# Minibinder variants against an ArsC family reductase

The target is an ArsC family reductase from Betaproteobacteria. Its binding site combines loops and helices, with an exposed leucine set among glycines, polar side chains and several arginines.

Target sequence: MAVTVYGIANCDQCRKALAWLREHGIEHRFHDFRVDGLDRRMLERWCSHLPWNSLLNRRGLTWRGLDDAARTQVVDQASAVELMLAHPTLVKRPVIVLDDGLQLGFSAQRLAAALLPAEAR

Starting design, a helical minibinder of 68 residues: PDYEDEIEYFLNERTFREFMRENNPEGTLIIFKKSIEEYERMGVDPERVERFRRMVEEYDRELRRRYQ

The two are predicted to dock like this:
Amino acid sequence: MAVTVYGIANCDQCRKALAWLREHGIEHRFHDFRVDGLDRRMLERWCSHLPWNSLLNRRGLTWRGLDDAARTQVVDQASAVELMLAHPTLVKRPVIVLDDGLQLGFSAQRLAAALLPAEAR
Amino acid sequence: PDYEDEIEYFLNERTFREFMRENNPEGTLIIFKKSIEEYERMGVDPERVERFRRMVEEYDRELRRRYQ
């Protein structure tokens, strides 16, 4: 089972996800948006699994600090992707890509259900 | 939540200044100052919030010198 965790190194939920995977002996890779890159194909792939507005972080400093013009440009997937490419901290994290799915945010329950036998819960 | 990793992200001076240049600095500073006040009331990560407050205040002083 191949697991990739996408996010930002100092994100608390990213750290929790990585710690959980290590504790359970699950092979995984971490992809940092700033260090390893964030490109259009990545975002479009994630948007094929999730509505674009669920991926967009509107509660943080980045969104609130943007010009009104920049915020009002976001009306569809294409415009949201362009803004997230310009400002990676607008992407909710972690994005956890599994062989057969994608999870947004860290949940030990969801990861266990996807990666562990049923008795492990 | 996401607040702590965004503060750390903007504590990088190059990142902070690029964001200010790409947006309306006076408007962004107002928002950042309001957010800092919220974080202080919540008690979230006071050391990072204090470092961020100092960075924001220093930049505000730079802008005010331009408009004197």

All structures and binding outcomes described here come from computation, and none has been measured. Each variant is made from the working design, meaning the best design up to that point, and is compared with it.

## Helix 1 and the loop after helix 2

E6Y yields a binder predicted to grip the target far less firmly than the starting design. Binder E6, in helix 1, lies against target G60, L61 and T89, and hydrogen bonds to the backbone of L61 and T62 and to the T62 side chain. With tyrosine, no reliable bound structure emerges. A compact carboxylate can accept several hydrogen bonds at once, an arrangement that a bulky ring with one hydroxyl probably cannot reproduce. The edit is dropped.

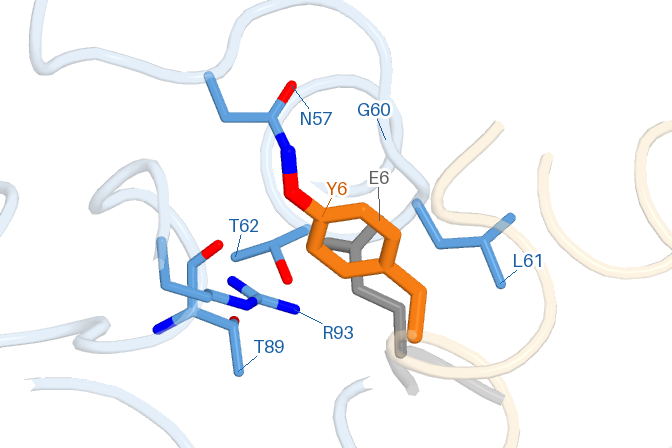
E6Y near target G60, L61, T62 and T89, with the old side chain in gray, the new one in orange and target residues in blue. Throughout, dashed lines are the polar contacts of just the one model drawn; only those that persist from model to model count as bonds in the text.

In models of the complex, the E6F variant binds far less favorably than the working design, which is still the start. Phenylalanine has no polar side-chain atoms to take over the bonds to target L61 and T62, and the binder's placement is again uncertain. Extra hydrophobic surface seems a poor substitute for those bonds, and binder E6 stays.

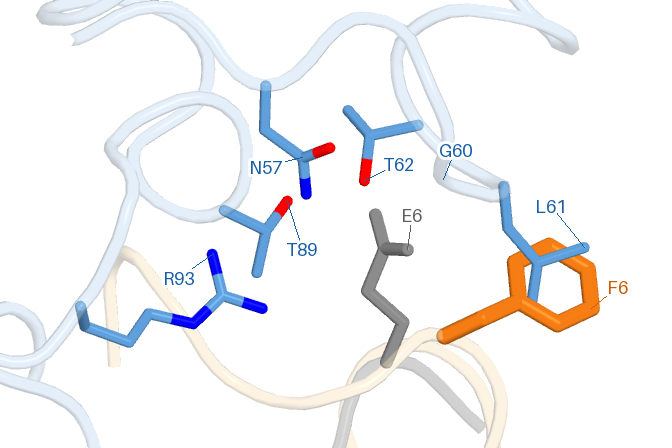
E6F laid onto the earlier design's pose, near target G60, L61, T62 and T89.

If D5P and N23S go ahead together, the working design is expected to remain by far the better binder. Binder D5, in helix 1, forms a salt bridge with target R93 and rests on N10 and C11. Binder N23, in the loop after helix 2, touches target L66 and D67 and hydrogen bonds to the D67 backbone. The variant cannot be placed with confidence. Proline removes the charge and may distort the helix, while serine may be too short for the backbone bond. Either could be responsible, and both are dropped.

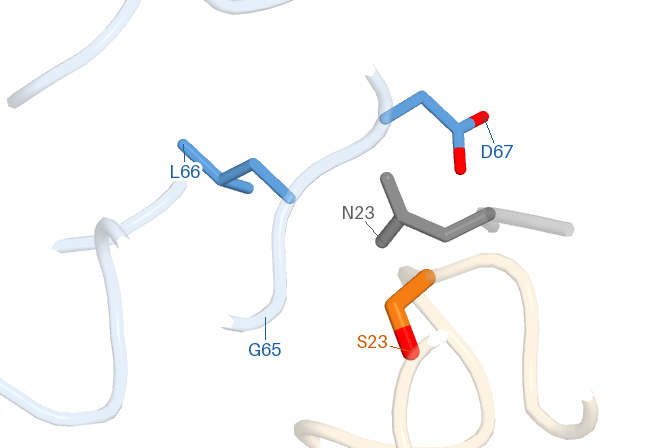
N23S beside target G65, L66 and D67.

## Helices 2 and 3 along the target's L61 to L66 stretch

The F32L variant is predicted to bind far more loosely than the working design. Binder F32, in helix 3, sits against target L61, as do binder F10 and F52, so three aromatic rings share one leucine. The edit leaves no trustworthy model of the complex. Leucine is still hydrophobic, which suggests that the size and flat shape of the ring matter here. Phenylalanine is retained.

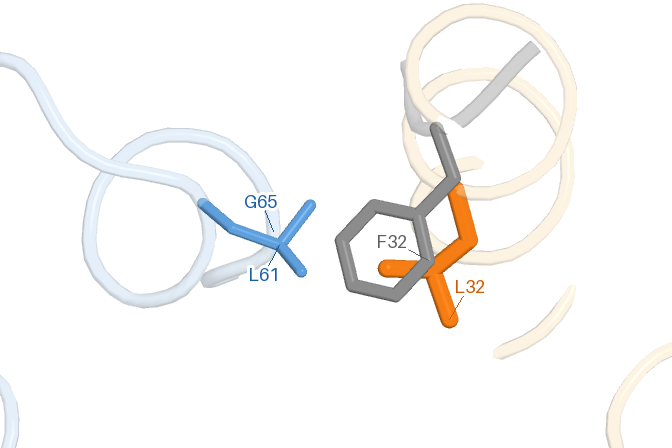
F32L beside target L61 and G65.

For this binder, F19Y greatly hinders predicted binding. Binder F19 reaches from helix 2 to target T62, G65, L66 and H87, whereas the tyrosine variant settles into no dependable position. The only addition is a hydroxyl, which may lack room or a hydrogen bond partner among these close neighbors. The working design is unchanged.

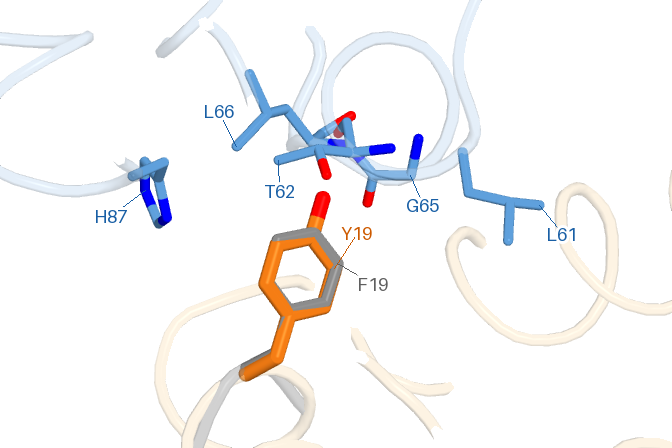
F19Y laid onto the earlier design's pose, among target T62, G65, L66 and H87.

In the presence of I31E, modelled binding appears enhanced. Binder I31, in helix 3, leans on target R64 but offers nothing to its positive charge. Glutamate keeps that contact and adds a salt bridge, the likely source of the gain. I31E is carried forward into the working design.

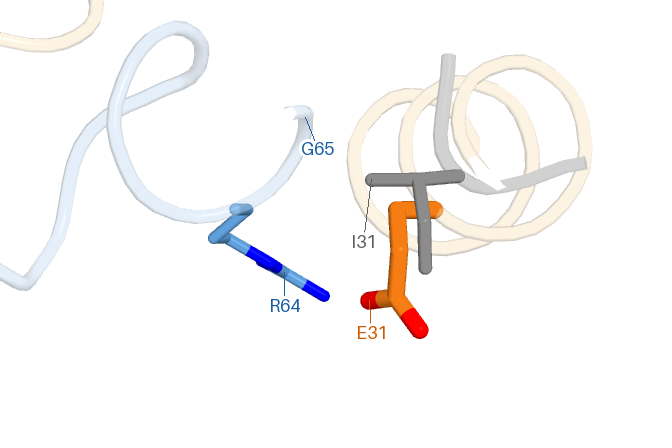
I31E beside target R64 and G65.

## Around target L61 and D67

F32M yields a binder expected to hold the target far less firmly than the new working design. Where the ring of binder F32 rests on target L61, methionine only grazes it. An unfavorable approach between binder E4 and target D12 also disappears, without rescuing the variant. As with leucine, a nonaromatic side chain seems to fill this space poorly, and the edit is dropped.

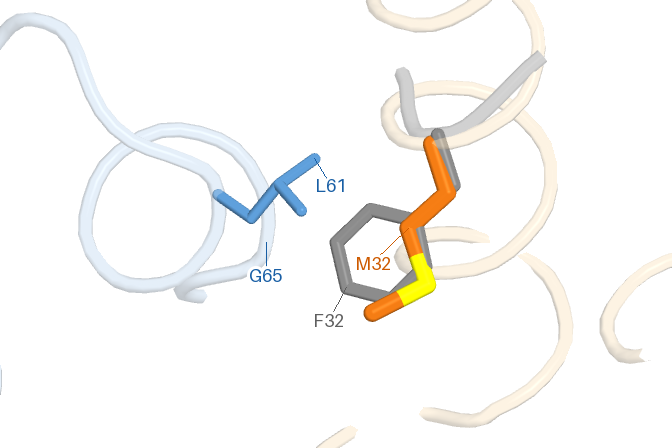
F32M beside target L61 and G65.

In the computed complex, the variant with E6R and F52Y binds far less favorably than the working design. Binder E6 normally accepts hydrogen bonds from target L61 and T62, and binder F52, in helix 4, contacts the same leucine. The new contacts are too uncertain to describe. Arginine puts a donor where an acceptor was, and tyrosine brings a hydroxyl toward a hydrophobic cluster. Their effects cannot be separated, and neither edit is kept.

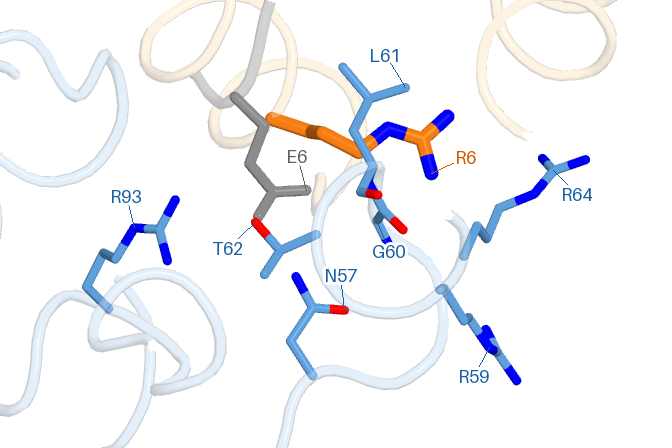
E6R laid onto the earlier design's pose, near target R59, G60, L61, T62 and R64.

If Y39F goes ahead, the working design is predicted to be outperformed. Binder residue 39, in helix 3, contacts target L61 with either ring, and removing the hydroxyl plausibly gives that leucine a more uniformly nonpolar surrounding. Elsewhere, binder Y3 gains contact with target R59 and G60 and a hydrogen bond to the R59 backbone, though its share in the gain is unclear. Y39F joins I31E in the working design.

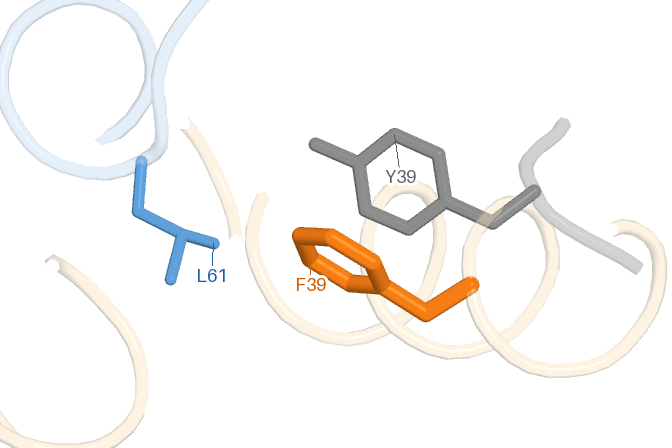
Y39F beside target L61.

The N23Q variant comes out about level with the working design in predicted affinity. Glutamine preserves the binder loop's contacts with target L66 and D67, including the backbone hydrogen bond, so the longer amide appears to fit. Binder F32 gains contact with target G65, binder D2 comes near the similarly charged target D12, and binder Y3 lets go of target R59 and G60. Those Y3 contacts therefore seem dispensable. With no clear gain, asparagine stays.

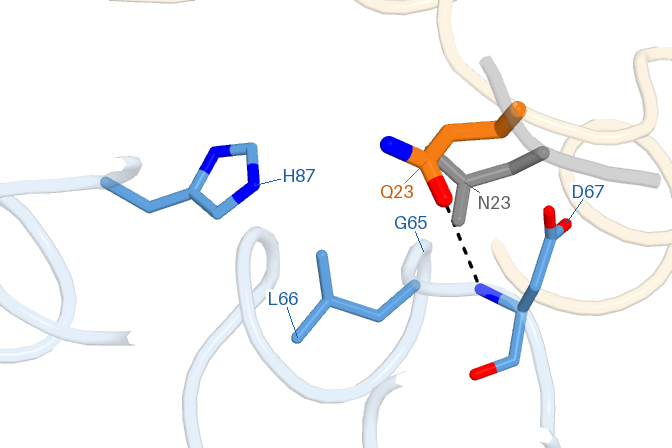
N23Q near target G65, L66, D67 and H87.

For this binder, F32Y with S35N is predicted to hinder binding severely. Binder Y32 still touches target L61, and adds a hydrogen bond to its backbone and contact with target G65. One helical turn away, binder S35 touches target L61 and hydrogen bonds to R64, while asparagine touches both without making that bond. Binder Y3 also leaves target R59, and binder E8 loses its hydrogen bond to target N10. Crowding around the leucine or the missing arginine bond could explain the result, but neither edit is tested alone. Both are dropped.

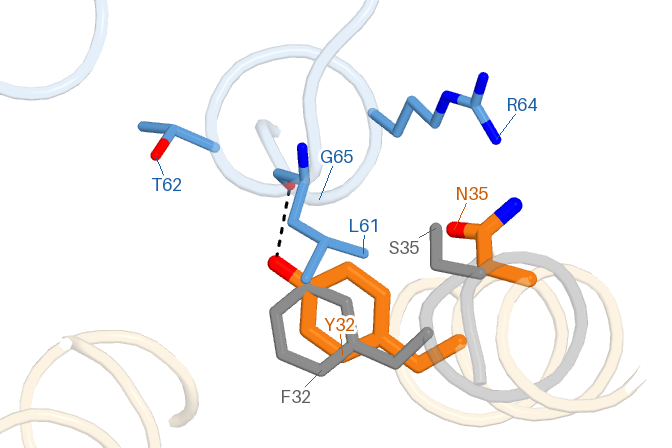
F32Y and S35N near target L61, T62, R64 and G65.

With I7L present, computed binding appears essentially unaffected. Binder I7, in helix 1, only brushes target L61, and leucine makes fuller contact. The target leucine may already be covered well enough that more packing adds little. The working design keeps isoleucine.

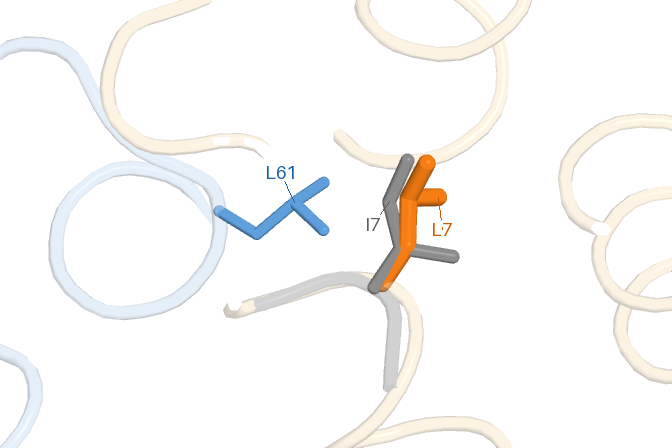
I7L beside target L61.

N24H with E31Y yields a binder predicted to grip far less firmly than the working design. Binder N24, in the loop, hardly reaches target D67, whereas histidine lies against it and hydrogen bonds through both backbone and side chain. Binder residue 31 touches target R64 before and after, and binder E8 loses its bond to target N10. These contacts do not readily explain so large a drop. Binder E31 no longer shows a salt bridge in the working design, but losing its charge near the arginine may still matter. Neither edit is kept.

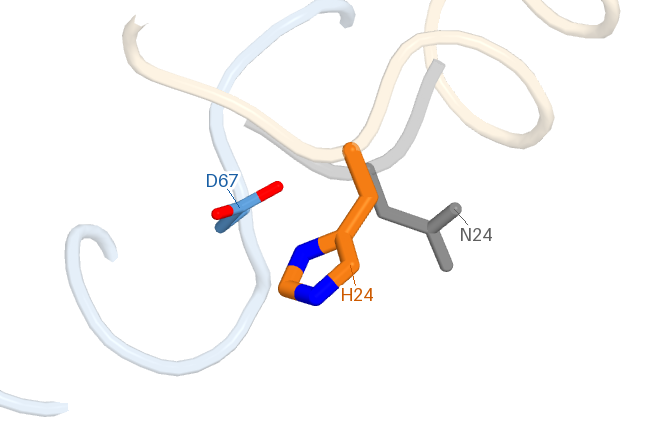
N24H beside target D67.

## Helix 3 facing target R64 and G65

In models of the complex, the T28F variant binds far less favorably than the working design. Binder T28 sits against target G65 and hydrogen bonds to its backbone. Phenylalanine loses that bond and spreads over target T62, G65 and L66, and the whole binder shifts. Among the knock-on changes, binder Y3 trades target R59 for L61, and binder D5 loses contact with target N10. Glycine allows a close approach, which probably suits a small polar partner better than a large ring. Threonine stays.

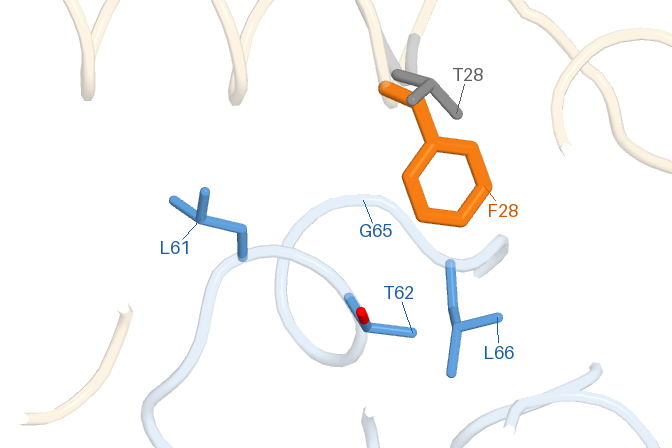
T28F near target T62, G65 and L66, with the old binder laid onto the new pose.

If E38A goes ahead, the working design is expected to remain much the better binder. Binder E38 forms a salt bridge with target R64, while alanine makes no lasting contact with the target. Binder Y3 also moves from target R59 and G60 to R93. Removing a long polar side chain beside the arginine is a plausible cause, and the edit is dropped.

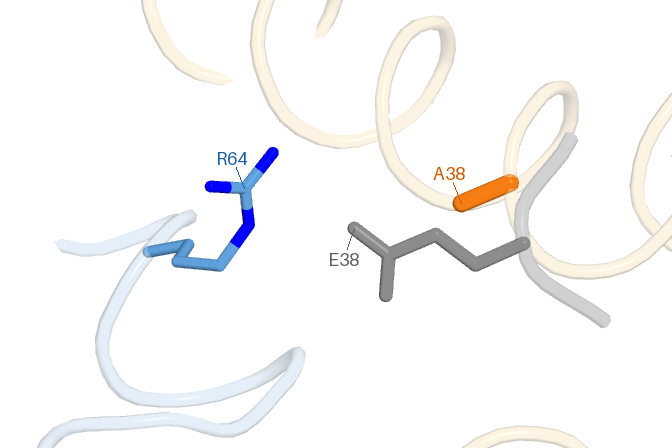
E38A beside target R64.

The E38Q variant is predicted to be roughly on par with the working design. Glutamine gives up the salt bridge and only skims target R64. Binder P1 gains contact with target N57, and binder F39 loses contact with target L61. Lost charge alone thus cannot account for the alanine result. Side-chain length or polarity may be what counts, although the contacts do not settle this. Glutamate is retained.

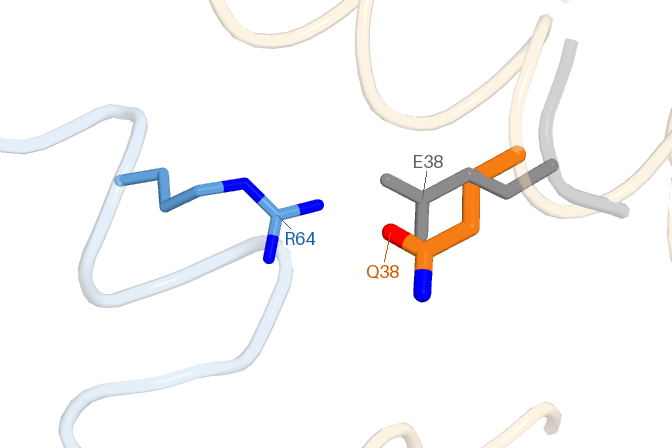
E38Q beside target R64.

For this binder, S35D strongly hinders modelled binding. Aspartate keeps the serine's contact with target L61 and replaces its hydrogen bond to target R64 with a salt bridge, which looks favorable on paper. Binder Y3 loses target R59 and G60, but that also happens at no evident cost with N23Q. One possibility is that a larger, strongly polar group is costly to bury beside the leucine, which would also fit the variant containing S35N. Serine stays.

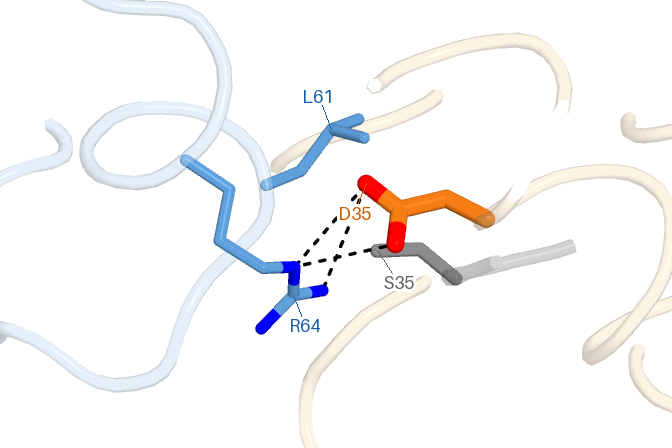
S35D beside target L61 and R64.

## The rim near target N10 and D68

In the presence of E8K and E31D, predicted binding appears greatly diminished. In the working design, binder E8 in helix 1 hydrogen bonds to target N10, and binder E31 lies along target R64. The variant has no convincing bound arrangement. Lysine reverses a charge facing an arginine-rich site, and aspartate shortens the reach toward target R64. Either may contribute, and both are dropped.

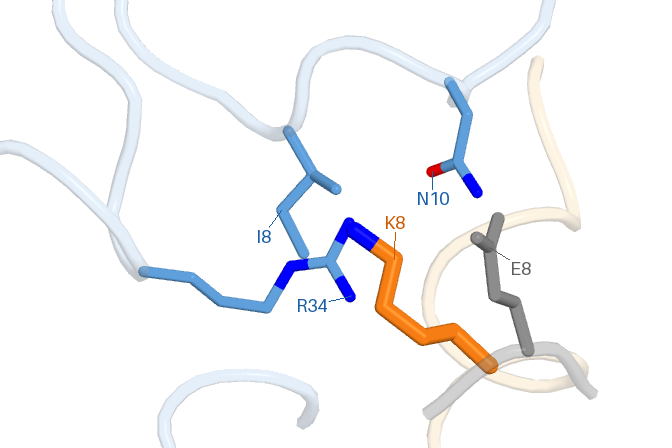
E8K laid onto the earlier design's pose, near target I8, N10 and R34.

G27R with Y67N yields a binder predicted to grip the target more firmly than the working design. Binder G27, early in helix 3, has no persistent target contact, while arginine reaches target D68 to form a salt bridge, despite coming close to the positive target R71. Binder residue 67, in helix 4, makes no stable contact with the target in either form. The new bridge is a plausible explanation, and replacing glycine may also steady the helix, but neither edit is isolated. Both are carried forward.

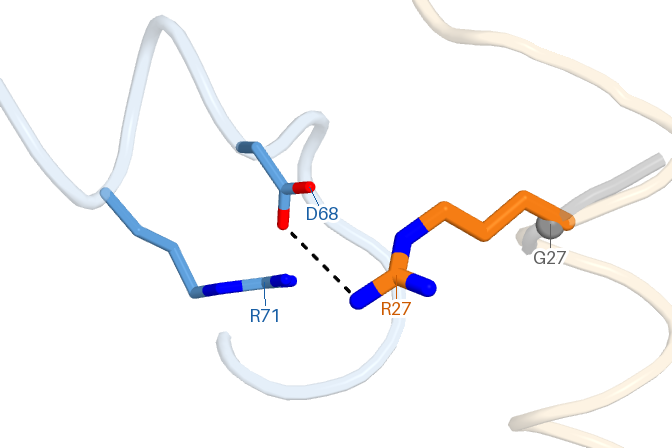
G27R near target D68 and R71.

## The whole interface

The best design overall carries G27R, I31E, Y39F and Y67N. It is predicted to bind far better than the start, and its interface is modelled with confidence.

Final sequence: PDYEDEIEYFLNERTFREFMRENNPERTLIEFKKSIEEFERMGVDPERVERFRRMVEEYDRELRRRNQ

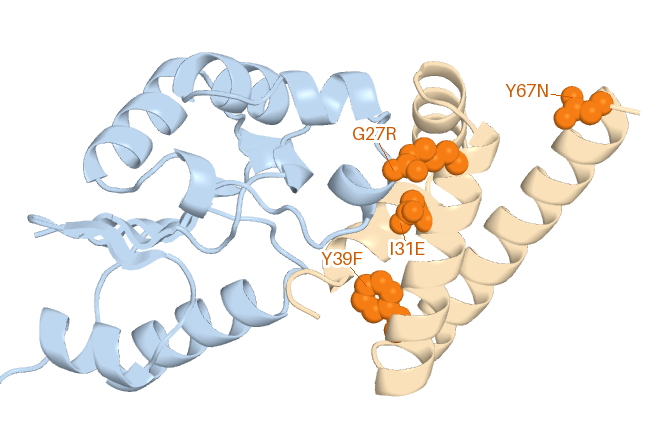
The final complex, with the target in pale blue, the binder in pale orange and side chains that differ from the start as orange spheres.

The predictions favor a nonpolar enclosure for target L61, built from binder F10, F32, F39 and F52. Phenylalanine does better than leucine or methionine at binder position 32, and better than tyrosine at position 39 and at position 19, which covers the neighboring surface around target G65 and L66.

They also favor closely fitted polar groups around that core. Binder E6 supplies a carboxylate to the backbone of target L61 and T62, and the small hydroxyl side chains of binder T28 and S35 meet target G65 and R64, respectively. Either asparagine or glutamine serves at binder position 23. Binder D5 pairs with target R93, although its contribution is never tested alone.

Toward the rim, the favored side chains are long and polar: glutamate at binder position 31 and glutamate or glutamine at 38, both near target R64, and probably arginine at binder position 27, facing target D68. The edits to avoid in the binder are aromatic rings at positions 6 and 28, aspartate at 35 and alanine at 38. An added hydrogen bond or salt bridge does not by itself improve predicted binding, especially in the close quarters around target L61.